Side-chain requirements of a minibinder against a calponin-homology domain of fimbrin

The target was a calponin-homology domain of fimbrin, an actin-bundling protein, from Schizosaccharomyces pombe. The site combined a helical surface, bearing aromatic, aliphatic and a few charged side chains, with an adjoining glycine-containing loop.

The target sequence was: EREARVFTLWLNSLDVTPSIHDFFNNLRDGLILLQAYDKITPNTVNWKKVNKAPASGDEMMRFKAVENCNYAVDLGKNQGFSLVGIQGADITDGSRTLTLALVWQMMRMNI

The starting minibinder, of 83 residues, was: SKKRELRKFLRILKGIAELLKQIADPEDAAALQKLIDKIDELYAESDTDDPDKIAELNREAMDVFKALQAVDQRVQRKRAAAQ

Predicted complex (target, then binder):
Amino acid sequence: EREARVFTLWLNSLDVTPSIHDFFNNLRDGLILLQAYDKITPNTVNWKKVNKAPASGDEMMRFKAVENCNYAVDLGKNQGFSLVGIQGADITDGSRTLTLALVWQMMRMNI
Amino acid sequence: SKKRELRKFLRILKGIAELLKQIADPEDAAALQKLIDKIDELYAESDTDDPDKIAELNREAMDVFKALQAVDQRVQRKRAAAQ
Repeated sequence: EREARVFTLWLNSLDVTPSIHDFFNNLRDGLILLQAYDKITPNTVNWKKVNKAPASGDEMMRFKAVENCNYAVDLGKNQGFSLVGIQGADITDGSRTLTLALVWQMMRMNI
Repeated sequence: SKKRELRKFLRILKGIAELLKQIADPEDAAALQKLIDKIDELYAESDTDDPDKIAELNREAMDVFKALQAVDQRVQRKRAAAQ
């Protein structure tokens, strides 16, 4: 999808880790979104509140991913984004439209 | 559900369009109002359990999203030019 490709290129340009190759799946645990906030405006994210990727390399447990995404949504709301009704679970569960809407507003903030 | 996602997306898009109207010139504000009217129409039509209708409306909502991004770029370019 063109929008996801544009946003992937933009997020990767921020040098987030890991690099995005599957936009909707790679954003599910919130870690890349939280990195992006910090890259745009240093010290935006309190990393002590963030659930880290499992050392095993396994997928993050859903409830931990939802917590990270709730934090990413809250940071967006604090920046004045239009995020009425959106929850972290929407991002963790791979909502295409809601994920695109969030990332677009992040990109607009950087511009 | 797909219906719930669509309705959230439309509310988000409307919120952005309304914010942009506050800073747009009259031409762009008129374009934004047309998008808002379309969003309201899609939102009303989304009150359905027909999955084929929801999929159709989601495509239309994505078209509105693309149009809104284009208007946003135009508004920002005009503001930069005006200093």

Helix 1 of the binder lay along the target loop around S82 and G85 and the neighbouring target helix, while helix 3 faced target E3, F7, L100, W104 and R108. All structures were computed, and changes in binding reflect how a structure prediction model rated each interface rather than any measurement. Each design was made from, and compared with, the best sequence so far, called the template.

The first design carried L68F, in helix 3, where the leucine rested against target W104. It underperformed the starting sequence in silico by a wide margin. The binder could not be placed reliably, possibly because a rigid phenyl ring did not fit the space that leucine occupied beside the tryptophan.

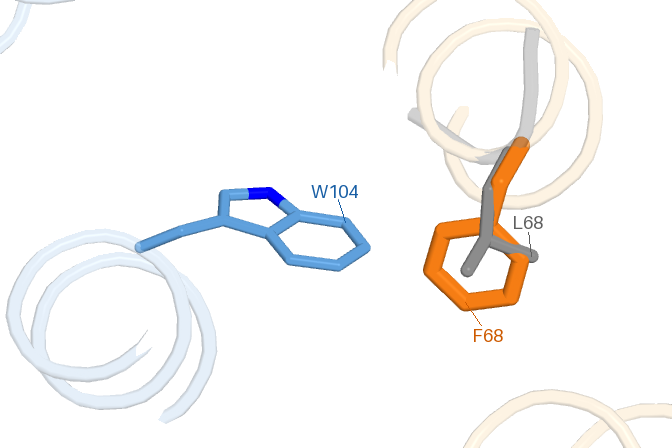
L68F is laid onto the earlier design's pose beside target W104, with the old side chain in gray, the new one in orange and the target in blue. Throughout, dashed lines are the polar contacts of just the one model drawn; some don't hold up in repeat predictions, and the text doesn't count them.

D72I replaced a helix 3 aspartate that touched target W104 and formed a salt bridge with target R108. Predicted affinity was far lower, and no dependable complex emerged. Isoleucine cannot pair with an arginine's charge, so loss of the salt bridge was a likely cause.

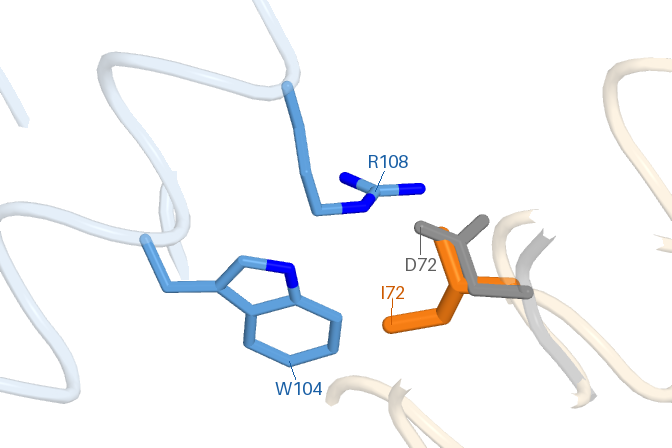
D72I is laid onto the earlier design's pose, with target W104 and R108.

In helix 1, I12V shortened an isoleucine that contacted target S82 and L83 and hydrogen-bonded to S82 through its backbone. This design outperformed the template in silico and took its place. Valine kept the hydrogen bond and lay against target S82 and I86. It may have seated the helix more comfortably on the loop, although the contacts did not establish size as the reason.

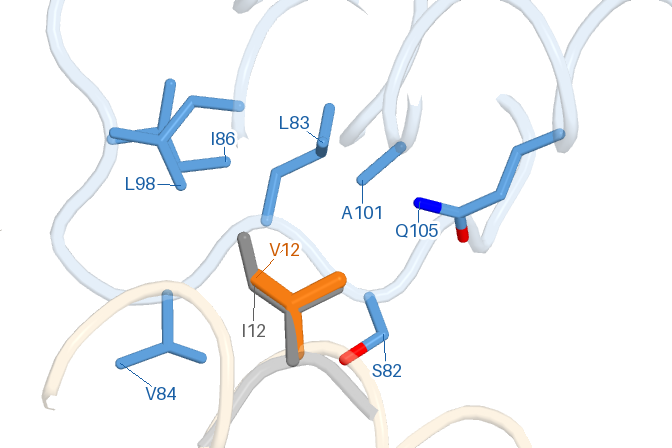
I12V is shown among target S82, L83, V84, I86, L98, A101 and Q105.

F9K altered the helix 1 phenylalanine that lay over target T97 and A101. The variant was expected to be a much weaker binder. Its position on the target was uncertain, plausibly because a flexible, charged chain was a poor cover for these small, uncharged residues.

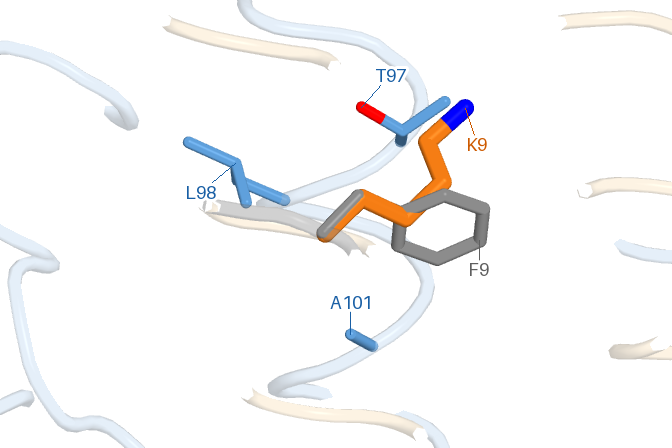
F9K is laid onto the earlier design's pose, with target T97, L98 and A101.

F9H offered the same patch, target T97 and A101, an imidazole in place of the phenyl ring. Predicted affinity fell steeply, and the model found no convincing arrangement. Histidine is smaller and more polar than phenylalanine, which suggested that aromatic character alone was insufficient.

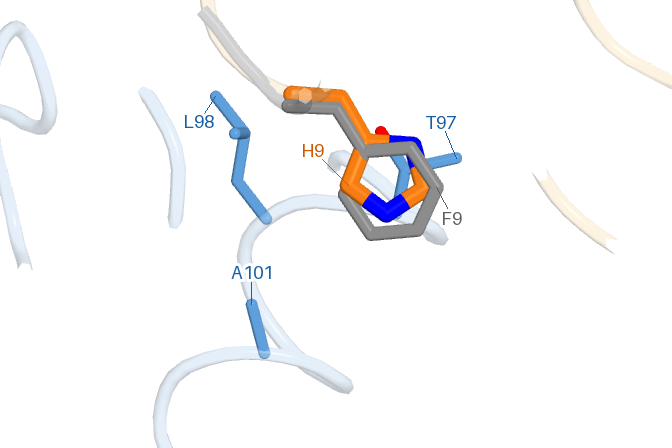
F9H is shown with target T97, L98 and A101.

F9Y added a hydroxyl to the ring that touched target T97 and A101. It heavily underperformed the template in silico, again without a reliable placement. The hydroxyl may have lacked either room or a hydrogen-bonding partner once buried.

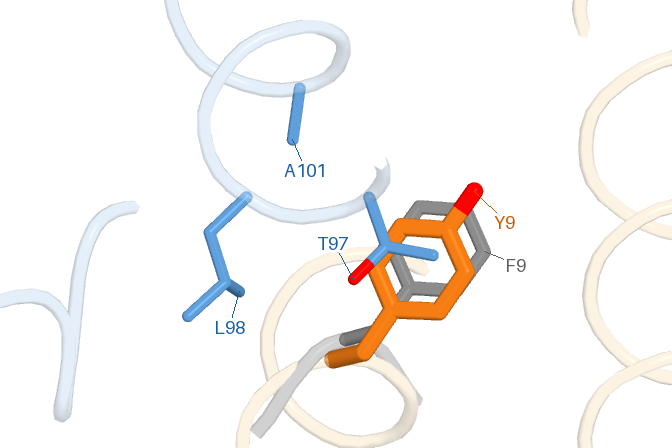
F9Y is shown facing target T97, L98 and A101.

Farther along helix 1, L20I changed a leucine that only grazed target R108. Predicted affinity was higher, and the mutation joined I12V in the template. Isoleucine made fuller contact with R108, and binder F65 gained a contact with target E3. Branching nearer the backbone probably presented nonpolar surface better to the arginine's aliphatic stem.

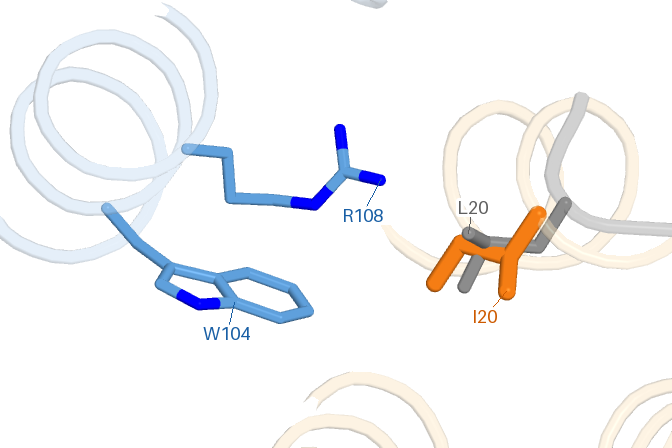
L20I is shown with target W104 and R108.

F9D put a short acidic side chain where phenylalanine covered target T97 and A101. A far weaker binder was predicted, with no trustworthy binding geometry. Aspartate presumably gave up most of the ring's packing while adding the cost of stripping water from a charge.

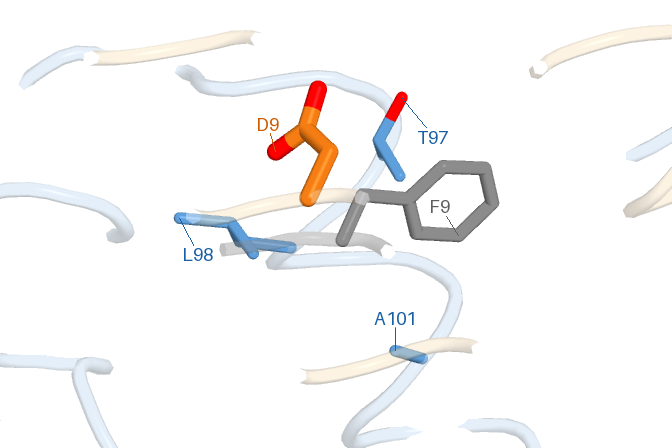
F9D is shown beside target T97, L98 and A101.

D72Q exchanged the aspartate next to target W104, and salt-bridged to target R108, for a longer, neutral amide. The design greatly underperformed in silico. The binder was modelled in a different pose, with Q72 touching target L9 and N12 and hydrogen-bonding to the L9 backbone. Since neither a nonpolar nor a polar neutral residue had stood in for aspartate, its charge probably helped to fix the original orientation.

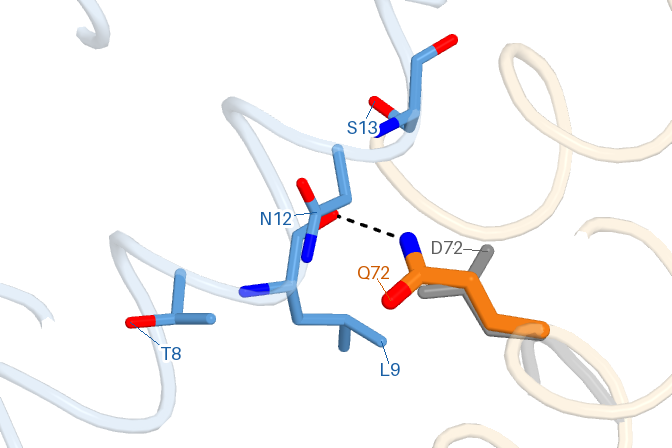
D72Q is shown near target T8, L9, N12 and S13, with the old binder laid onto the new pose.

V12M lengthened the valine that met target S82 and I86. Predicted affinity was essentially unchanged, and the template kept valine. Methionine preserved the backbone hydrogen bond to S82 and touched target I86, L98 and A101, while binder K8 also reached I86. The position evidently had room for a longer chain, although the cost of ordering it may have offset the added packing.

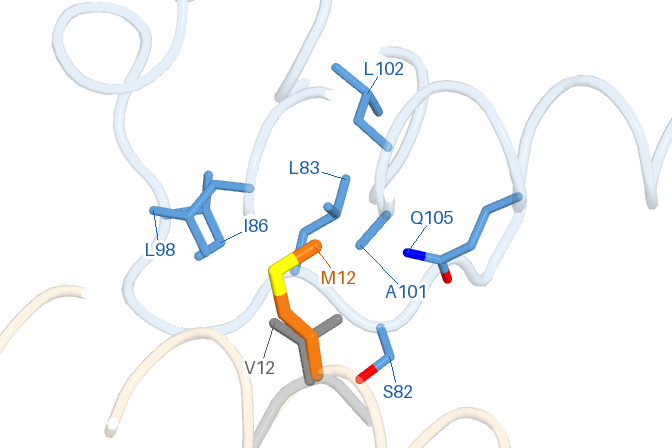
V12M is shown among target S82, L83, I86, L98, A101, L102 and Q105.

F9V substituted a small, branched hydrophobic residue for the ring on target T97 and A101. This design was expected to bind much more weakly. Valine touched target T97 and L98 but not A101. Binder F65 gained contact with T97, but binder E5 lost its hydrogen bond to T97 and its contact with L98, and binder V12 no longer packed against target S82. Hydrophobicity without the ring's size and shape seemed unable to keep helix 1 seated as before.

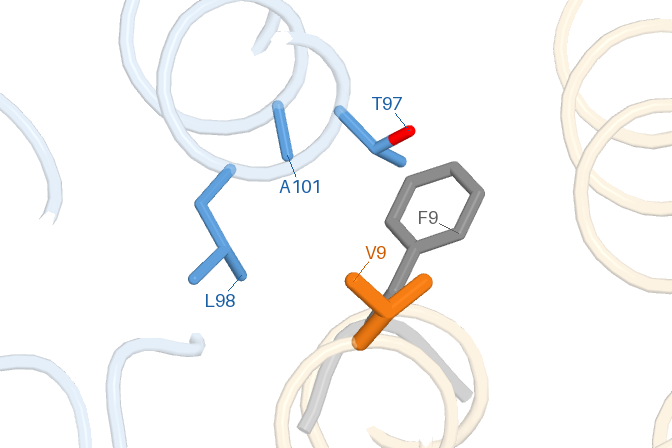
F9V is shown with target T97, L98 and A101.

L19N changed a helix 1 leucine at the rim of the interface, in glancing contact with target G80 and S82. The variant was expected to be a stronger binder and became the template. Asparagine brushed the same residues just as lightly, so the contacts did not explain the gain.

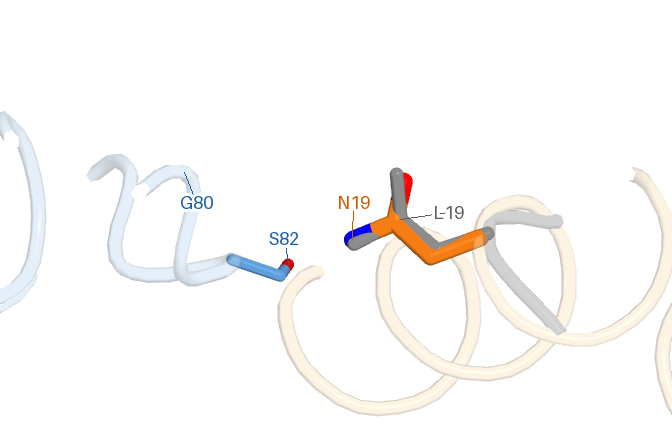
L19N is shown near target G80 and S82.

K66R exchanged one basic residue for another in helix 3, where lysine lay against target E3. It performed on a par with the template in silico and was not retained. Arginine kept the contact and added a salt bridge to E3, which may have been too exposed to water to contribute much.

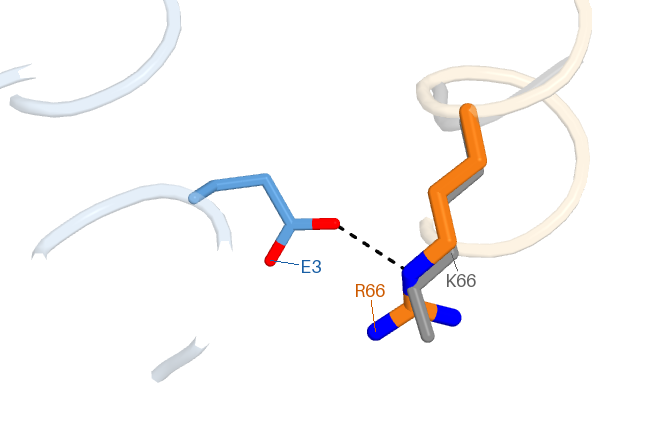
K66R is shown with target E3.

F9K was then made in the updated template, again removing the ring from target T97 and A101. Predicted affinity was once more far lower, and the complex was poorly defined. The mutations acquired at binder positions 19 and 20 apparently could not compensate.

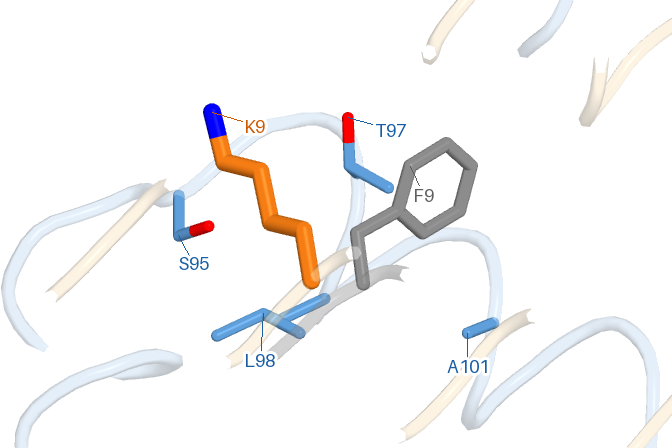
F9K is shown with target S95, T97, L98 and A101.

F9E placed glutamate at the phenylalanine's contact with target T97 and A101. It underperformed severely in silico and yielded no credible docking. Together with the other substitutions here, this implied a need for a side chain that was both large and wholly nonpolar.

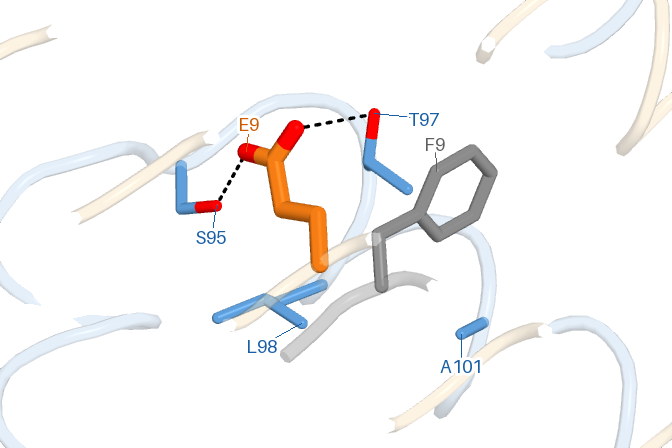
F9E is shown facing target S95, T97, L98 and A101.

Q69M replaced a helix 3 glutamine that touched target W104. The design was expected to bind about as well as the template, which stayed as it was. Methionine extended to target E3 and F7 while keeping W104, but this broader contact was apparently not enough on its own.

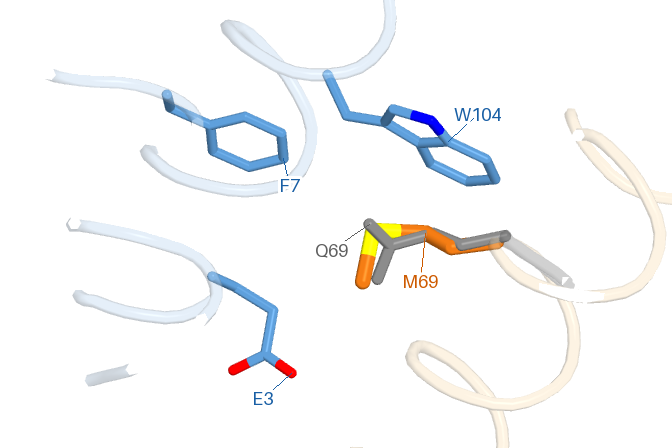
Q69M is shown with target E3, F7 and W104.

The next design combined K8T with Q69M. In helix 1, K8 had touched target G85 and L98, hydrogen-bonded to the G85 backbone and formed a salt bridge with target D90, while Q69 had contacted target W104. Predicted affinity was higher, and both mutations entered the template. Threonine sat against target G85, I86 and L98, and methionine again spanned target E3, F7 and W104. Binder R4 took over the bonds to G85 and D90, and binder F9 gained contact with L98. Because Q69M alone had been neutral, the gain probably depended on K8T, whose shorter side chain may have made way for R4. K8T was not tried alone, however, so a joint effect remained possible.

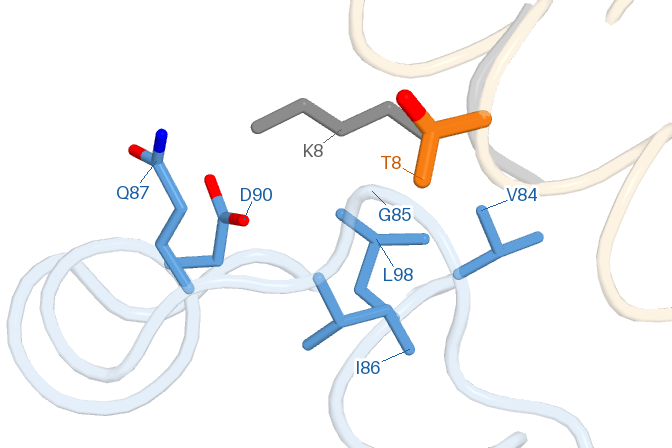
K8T is shown among target V84, G85, I86, Q87, D90 and L98.

R11N shortened a helix 1 arginine that leaned on target V84. Predicted affinity stayed about level, and the mutation was not carried forward. Asparagine only skimmed target S82, and binder F65 lost its contact with target E3, suggesting that neither that contact nor the one with V84 was essential.

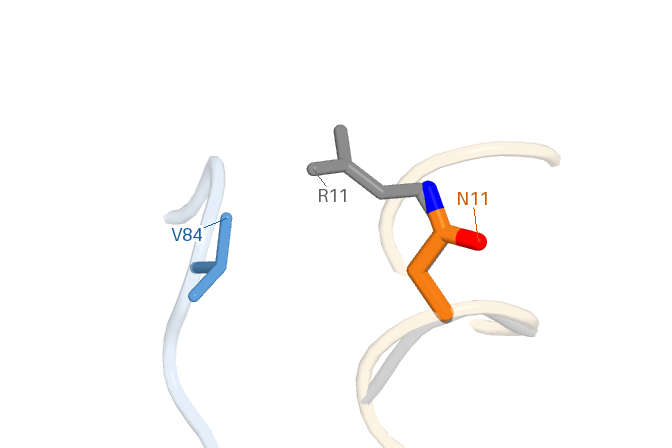
R11N is shown beside target V84.

The best design overall carried K8T, I12V, L19N, L20I and Q69M. It far outperformed the starting sequence in silico, and its interface was predicted with confidence.

Its sequence was: SKKRELRTFLRVLKGIAENIKQIADPEDAAALQKLIDKIDELYAESDTDDPDKIAELNREAMDVFKALMAVDQRVQRKRAAAQ

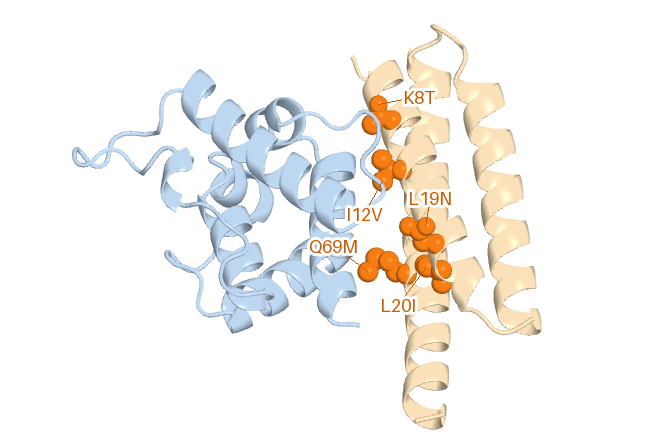
The whole final complex is shown with the target in pale blue, the binder in pale orange and the side chains that differ from the start as orange spheres.

Taken together, the predictions favored a binder built around phenylalanine at position 9, over target T97, L98 and A101, leucine at 68, against target W104, and aspartate at 72, paired with target R108. Binder I16 and F65 also surrounded W104, although neither was varied. Around this core, the predictions favored valine or methionine at 12 against the target loop, isoleucine at 20 beside R108, and asparagine over leucine at 19 on the rim. Threonine at 8 was favored together with methionine at 69, with binder R4 supplying the charge for target D90. Binder positions 11 and 66 each tolerated the one polar replacement tried. The changes to avoid were a charged, more polar or smaller residue at 9, even one as similar as tyrosine, a bulky ring at 68, and loss of the negative charge at 72.